# Nanobody mutations against a trehalose-phosphate synthase

The nanobody covers a surface of strands, helices and loops on alpha,alpha-trehalose-phosphate synthase (ADP-forming) from Actinomycetes. The target sequence may represent just one domain of the enzyme.

Target sequence: MQLSADDVAEYYEGFSNATLWPLYHDVIVKPLYDREWWERYVDVNRRFAEAAARAAGHGGTVWVQDYQLQLVPKMLRTMRPDLTIGFFLHIPFPPVELFMQLPWRTEIIQGLLGADLVGFHLPGGLKTS

Starting nanobody (VHH): QVQLVESGGGSVQAGGSLRLSCAASGQTSSLATMGWFRQAPGKEREGVAALSIGLGKTYYADSVKGRFTVSLDNAKNTVYLQMNSLKPEDTALYYCAAGPIVILDSGNPGFMAYWGQGTQVTVSA

Predicted starting complex, target first:
Amino acid sequence: MQLSADDVAEYYEGFSNATLWPLYHDVIVKPLYDREWWERYVDVNRRFAEAAARAAGHGGTVWVQDYQLQLVPKMLRTMRPDLTIGFFLHIPFPPVELFMQLPWRTEIIQGLLGADLVGFHLPGGLKTS
Amino acid sequence: QVQLVESGGGSVQAGGSLRLSCAASGQTSSLATMGWFRQAPGKEREGVAALSIGLGKTYYADSVKGRFTVSLDNAKNTVYLQMNSLKPEDTALYYCAAGPIVILDSGNPGFMAYWGQGTQVTVSA
Repeated sequence: MQLSADDVAEYYEGFSNATLWPLYHDVIVKPLYDREWWERYVDVNRRFAEAAARAAGHGGTVWVQDYQLQLVPKMLRTMRPDLTIGFFLHIPFPPVELFMQLPWRTEIIQGLLGADLVGFHLPGGLKTS
Repeated sequence: QVQLVESGGGSVQAGGSLRLSCAASGQTSSLATMGWFRQAPGKEREGVAALSIGLGKTYYADSVKGRFTVSLDNAKNTVYLQMNSLKPEDTALYYCAAGPIVILDSGNPGFMAYWGQGTQVTVSA
């Protein structure tokens, strides 16, 4: 699957990098919240889930990586209940206080709960990060 | 956004070897798999070889097992395809591809979101 120019602008540069990245890294730059970016994020996640559902063998194992695809586990679970689904976040999950600022926080959590296993980057070496 | 740039293609006689390189740049931390696909004239694109970045698992098409080796240099974000004992039927446009999802149990190279422009490999009898 190849991302279109609109996907790059709204899904990648918009929601992923202008909303999620600042929110998850607690940086000085204020996260920007745009419903059209969110809707594109949903659409791109659905297209990834559909492609994974077509490609996975019966009872297969699928690993989904990082904050750009947090809706895929639930979507894929709905399409293929037979799969084992893992998800890994390569950046720390934000503190509850920051996460609660995200208008679509419920959808993100529900998305991740579709996985059998969710792994997070520990701030471990930590920079207290 | 990830950009992939292939190199190393060319012409070689049957029995020869070539090494393809694919450098990834941009937000490469999101990648779970990288690999190689090829398309010969009049045929559909097919997976050749792939690897899972975090898990180290590799996949090879049956037609290339024992002849081709995929490897990754994490420090350079570069995947390689070593092609040995080349045959005329290996002639194709070879694409580097990468994606954020890996499918472990199907033998499938995974789902690819990013693609290079391709590099031509021509094997003459």

Every structure, gain, loss and unchanged outcome here is computed rather than measured. Residues are numbered sequentially along each chain, not by an antibody scheme. Mutations are always in the binder, and target residues are marked as such.

At the start, the binder's CDR3 loop runs along the target strand from Thr61 to Gln65 and against the target helix bearing Phe48, Ala52 and Ala55. Each variant is built from and compared with the working design, the best one so far.

## CDR3 and the neighboring CDR1 edge

What does I101F+I103V+N108H do in CDR3?

Result: A predicted loss. In the working design, Ile101 nestles among target Phe48, Ala52, Val64 and Leu69, Ile103 meets target Ala55, Ala56 and Val62, and Asn108 grazes target Ala55. The variant cannot be placed reliably, so its contacts are unknown. Phenylalanine may crowd the space around position 101, but its effect is not isolated.

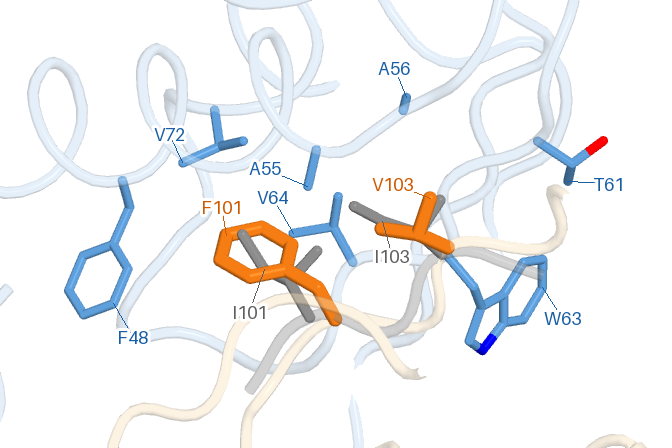
I101F and I103V are shown near target Phe48, Ala55 and Val64, with old side chains gray, new ones orange and target residues blue. The close-ups each come from a single predicted structure, whose polar contacts are dashed; a bond that most other predictions lack is treated as absent in the text.

How does S30V+Y114R, spanning CDR1 and CDR3, fare?

Result: The pair brings a predicted loss. Ser30 lightly touches target Gln65, Asp66 and Gln68, and Tyr114 brushes target Leu3. The new pose is uncertain. Valine beside polar groups, or arginine beside a leucine, could be a chemical mismatch.

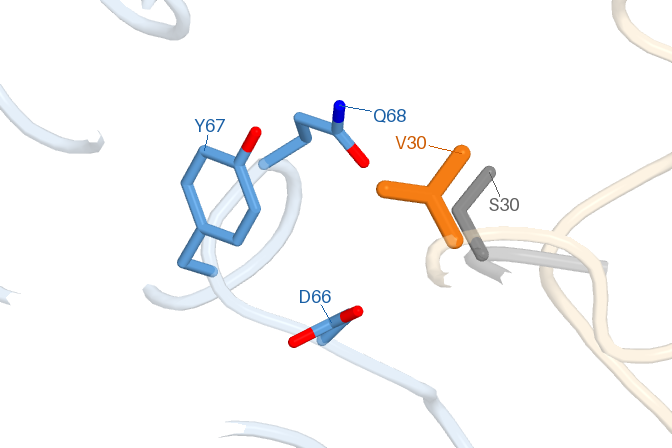
S30V is shown beside target Asp66, Tyr67 and Gln68.

What follows from I103Y+L104I+Y114Q in CDR3?

Result: A loss is predicted, with no dependable pose. Tyrosine may be too large for the spot Ile103 occupies beside target Val62. The variant also alters Leu104, which rests on target Thr61 and shares a backbone hydrogen bond with it, and removes the ring near target Leu3, so the cause stays open.

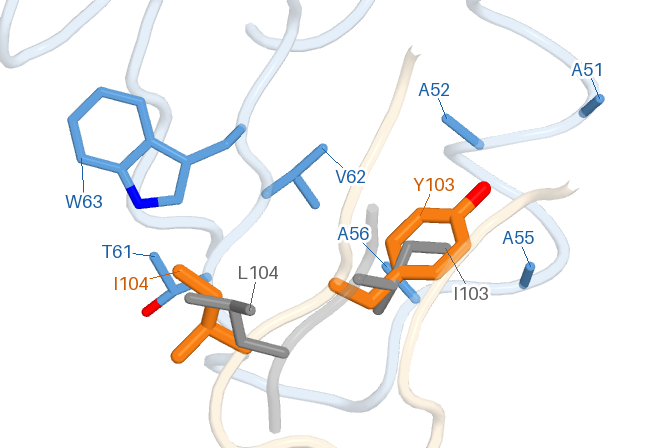
I103Y and L104I appear with target Ala55, Ala56, Thr61 and Val62.

What does Q27R do on its own in CDR1?

Result: The prediction is essentially unchanged, and Gln27 stays. Glutamine hydrogen-bonds to target Tyr12, Tyr67 and Gln68, whereas arginine bonds to target Asn17 and Tyr67. One long polar side chain seems to stand in for another by finding different partners.

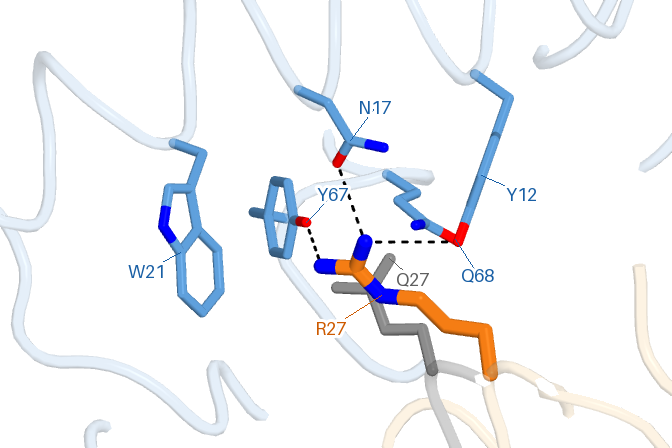
Q27R is shown among target Tyr12, Asn17, Trp21, Tyr67 and Gln68.

## Backbone pairing and the area around target Gln65

How does the CDR3 pair L104M+M112N compare?

Result: It gives a predicted loss. Leu104 and Met112 form backbone hydrogen bonds with target Thr61 and Met1, respectively. Such bonds can in principle survive a side-chain swap, and with the variant's placement unresolved, the contacts do not explain the loss.

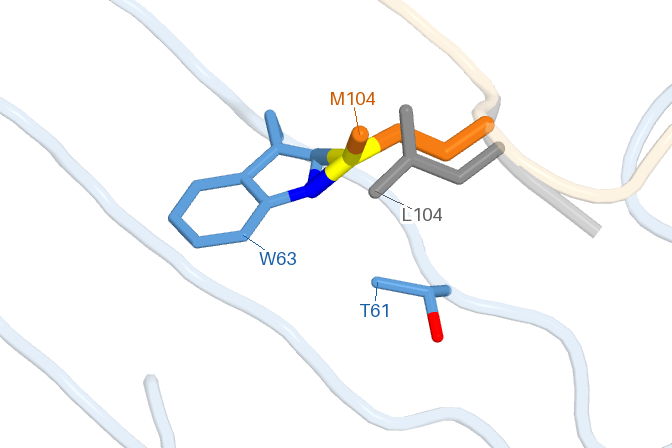
L104M is drawn next to target Thr61 and Trp63.

What happens with A32G+L104M+Y114L, across CDR1 and CDR3?

Result: This is also a predicted loss without a trustworthy pose. Glycine removes the methyl group that Ala32 sets against target Gln65 and may loosen CDR1, while Y114L changes a marginal contact with target Leu3. L104M recurs, but never alone, so it cannot be singled out.

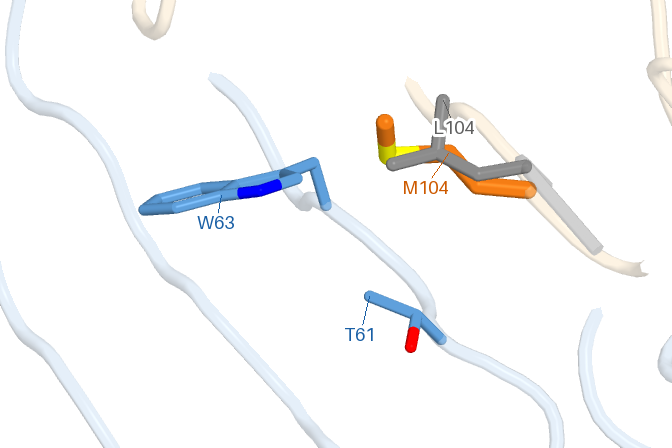
The L104M mutation of this variant appears with target Thr61 and Trp63.

Where does S30Q+P100H+M112I, in the same two loops, lead?

Result: To a predicted loss. Pro100 lies against target Phe48 and Leu69 and pairs its backbone with target Gln65. A larger, more polar histidine might disturb both packing and loop shape. No reliable pose confirms this, and the other mutations may contribute.

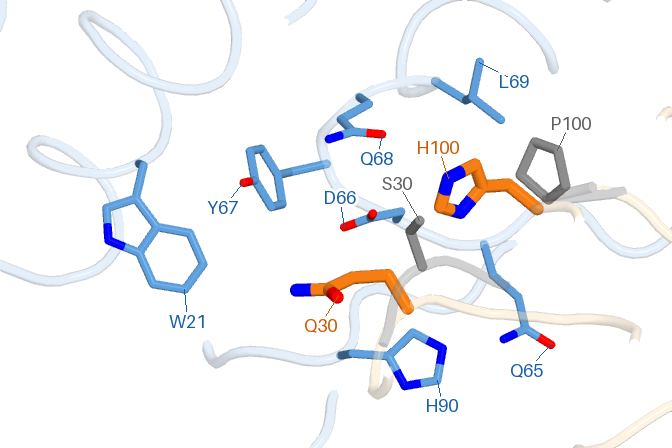
P100H and S30Q are shown with target Gln65, Asp66, Gln68 and Leu69.

What comes of changing all three CDRs with A32I+L55P+P100I?

Result: The computation returns a loss, and the new contacts are undetermined. Isoleucine adds bulk where Ala32 and Pro100 meet the target around its Gln65. Leu55 only skims target Trp63, but proline there could reshape CDR2.

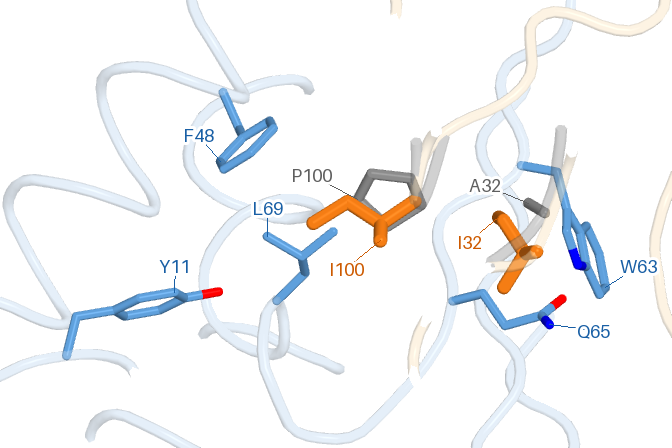
P100I and A32I appear near target Phe48, Trp63, Gln65 and Leu69.

How does I101V+D105T in CDR3 fare?

Result: The predicted loss is large. Valine shortens the side chain that reaches the hydrophobic cluster around target Phe48. Threonine replaces Asp105, which touches target Gly60 and hydrogen-bonds to target Thr61. Poorer filling, lost polar bonds or both are plausible, though the variant has no clear pose.

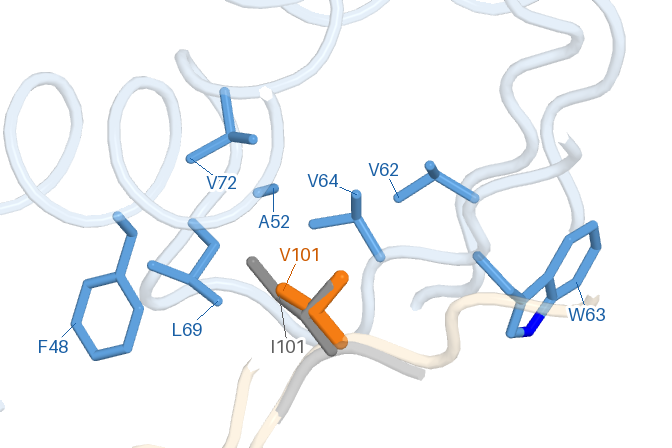
I101V is shown among target Phe48, Ala52, Val64 and Leu69.

What does A32N alone do in CDR1?

Result: This single mutation produces a predicted loss. Ala32 sits against target Gln65, and with asparagine the binder's position becomes uncertain. Together with the glycine and isoleucine variants, this suggests that a methyl group is about the size the site accepts.

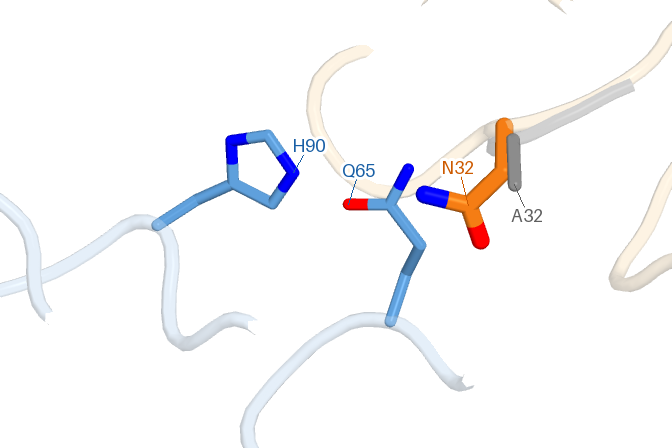
A32N, laid onto the working design's pose, is shown with target Gln65 and His90.

## The helix face and the strand around target Trp63

What is the effect of I103V+G110D in CDR3?

Result: A predicted gain, and both mutations enter the working design. Val103 keeps the contacts with target Ala55, Ala56 and Val62 and adds target Ala52. Gly110 has no steady partner, whereas Asp110 forms a salt bridge with target Arg54 and a backbone hydrogen bond with target Met1. Binder Phe111 shifts from target Phe48 to target Ala55.

A closer fit, the charge pairing or both could be responsible. I103V also appears in the first variant, a reminder that a losing combination does not condemn each of its members.

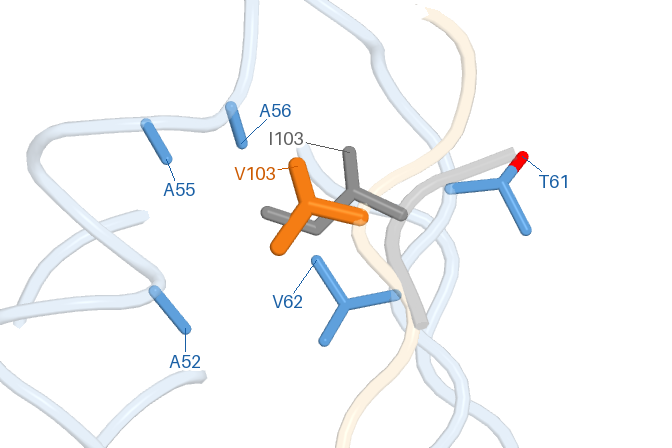
I103V is drawn with target Ala52, Ala55, Ala56 and Val62.

How does the CDR3 mutation V102T compare?

Result: It yields a predicted gain and is carried forward. Both residues make the same backbone hydrogen bond with target Trp63, so the contacts do not account for the difference. Threonine keeps the branched shape that suits a strand, and its hydroxyl may be better suited to a partly exposed position.

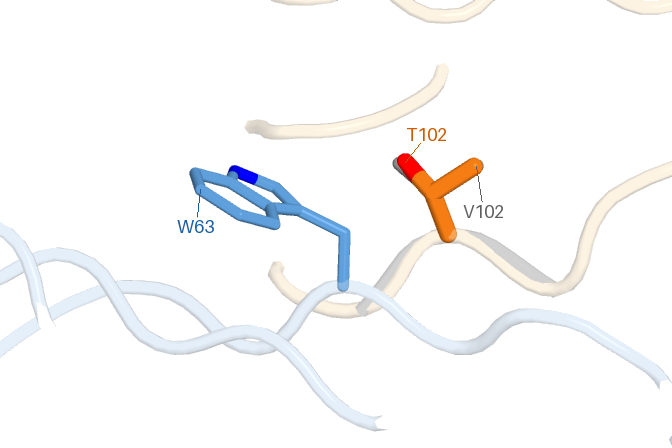
V102T is shown beside target Trp63.

What happens with V103I+D110Q in CDR3?

Result: A large loss is predicted, so Val103 and Asp110 stay. Isoleucine gives up the contact with target Ala52. Neutral glutamine loses the salt bridge to target Arg54 and only grazes target Met1 and Ala51. A hydrogen bond from binder Ser106 to the backbone of target Ala55 also disappears. This supports the valine and aspartate pair without separating their roles.

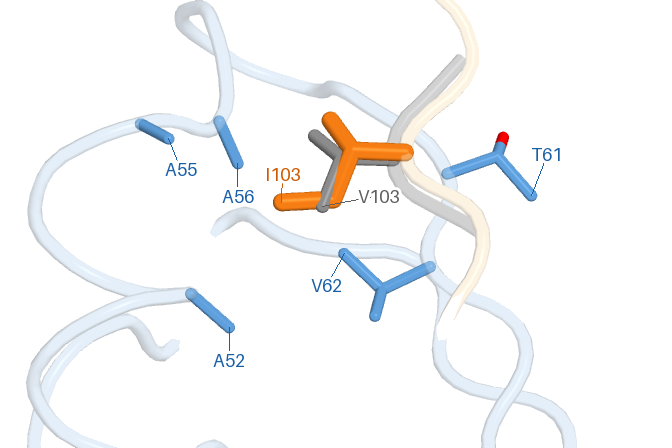
V103I appears with target Ala52, Ala55, Ala56 and Val62.

What does L104I+N108F do in the same loop?

Result: The outcome is a predicted loss. Ile104 preserves leucine's contacts with target Thr61, but Asn108, by now resting on target Ala55, gives way to a phenylalanine with no stable partner. Elsewhere, Gln27 trades target Tyr12 for target Trp21, and Ile101 loses target Ala52. New contacts from Val2 to target Tyr12 and from Phe111 to target Phe48 apparently do not compensate.

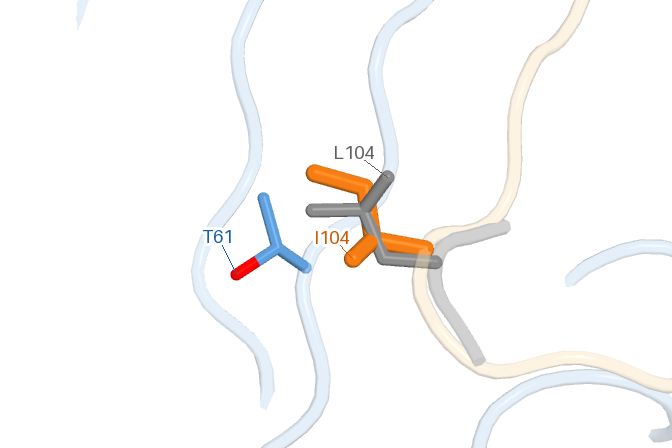
L104I is shown against target Thr61.

How does the CDR3 combination G99S+L104D+F111I fare?

Result: All three join the working design with a predicted gain. Position 99 has no steady target contact before or after. Asp104 only brushes target Gly60 and Thr61, losing leucine's packing and backbone bond, and Ile111 keeps target Ala51 but not target Ala55. Val103 loses target Ala56, and Ser106 loses its bond to target Ala55.

These thinner contacts do not explain the gain. An effect on the loop's own conformation is one possibility.

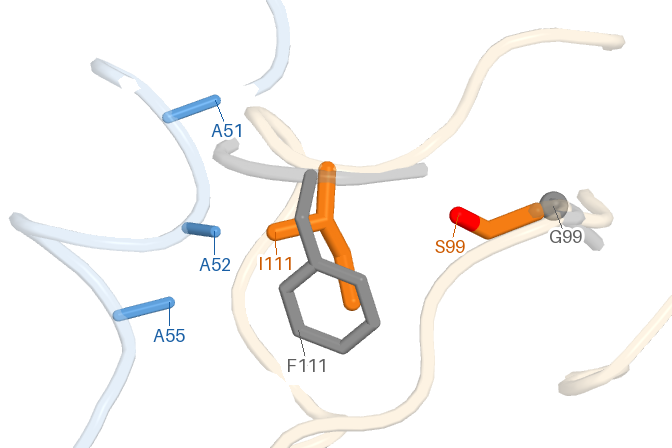
F111I and G99S are drawn with target Ala51, Ala52 and Ala55.

What follows from G54P+D105P+P109F, across CDR2 and CDR3?

Result: A gain is predicted, and the mutations are kept. Unlike glycine, Pro54 lies against target Trp63, a favorable kind of ring-to-ring contact. Asp105 by this stage only skims target Ala55, as Pro109 does target Met1, and neither replacement holds a steady contact.

Leu31 gains a backbone hydrogen bond to target Gln65, and Asp104 pairs its backbone with target Thr61. Meanwhile, Val103 loses target Ala52, Asn108 loses target Ala55, and the Asp110 salt bridge disappears. The new contacts and stiffer loops may outweigh these losses, but no mutation can be credited alone.

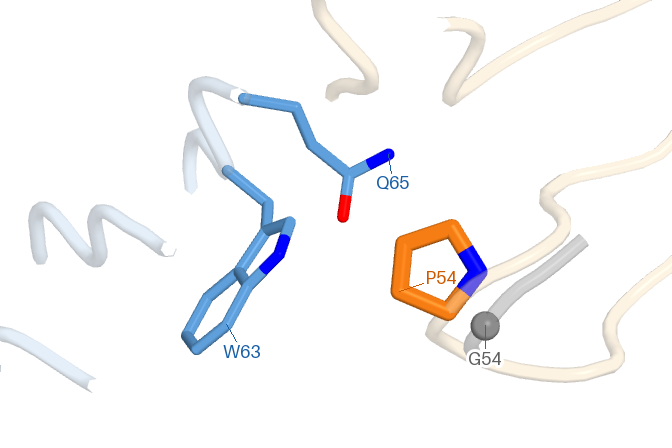
G54P is shown near target Trp63 and Gln65.

## The whole interface

The best design overall carries G54P+G99S+V102T+I103V+L104D+D105P+P109F+G110D+F111I. It shows a large predicted gain over the start, with a confidently modelled interface.

Final nanobody: QVQLVESGGGSVQAGGSLRLSCAASGQTSSLATMGWFRQAPGKEREGVAALSIPLGKTYYADSVKGRFTVSLDNAKNTVYLQMNSLKPEDTALYYCAASPITVDPSGNFDIMAYWGQGTQVTVSA

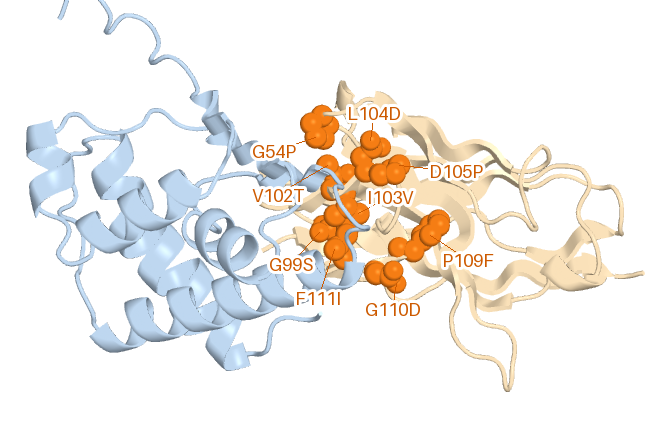
The whole final complex shows the target in pale blue and the binder in pale orange, with side chains that differ from the start as orange spheres.

The predictions favor a CDR3 that pairs with the target's backbone, joining binder positions 100, 102 and 104 to target Gln65, Trp63 and Thr61, and position 112 to target Met1. Hydrophobic Pro100, Ile101 and Ala113 cover target Phe48, and a compact Val103 meets target Val62. Threonine is preferred over valine at 102.

Around this core, the predictions favor alanine at 32 and accept glutamine or arginine at 27. Pro54 and Asp110 belong to favored combinations, although the latter ends up against target Ala55 without its salt bridge.

They argue against asparagine at 32 and against changing Val103 and Asp110 together to isoleucine and glutamine. More tentatively, because other mutations come along each time, they discourage replacing Pro100, enlarging or shrinking Ile101, and placing bulky rings at 103 or 108.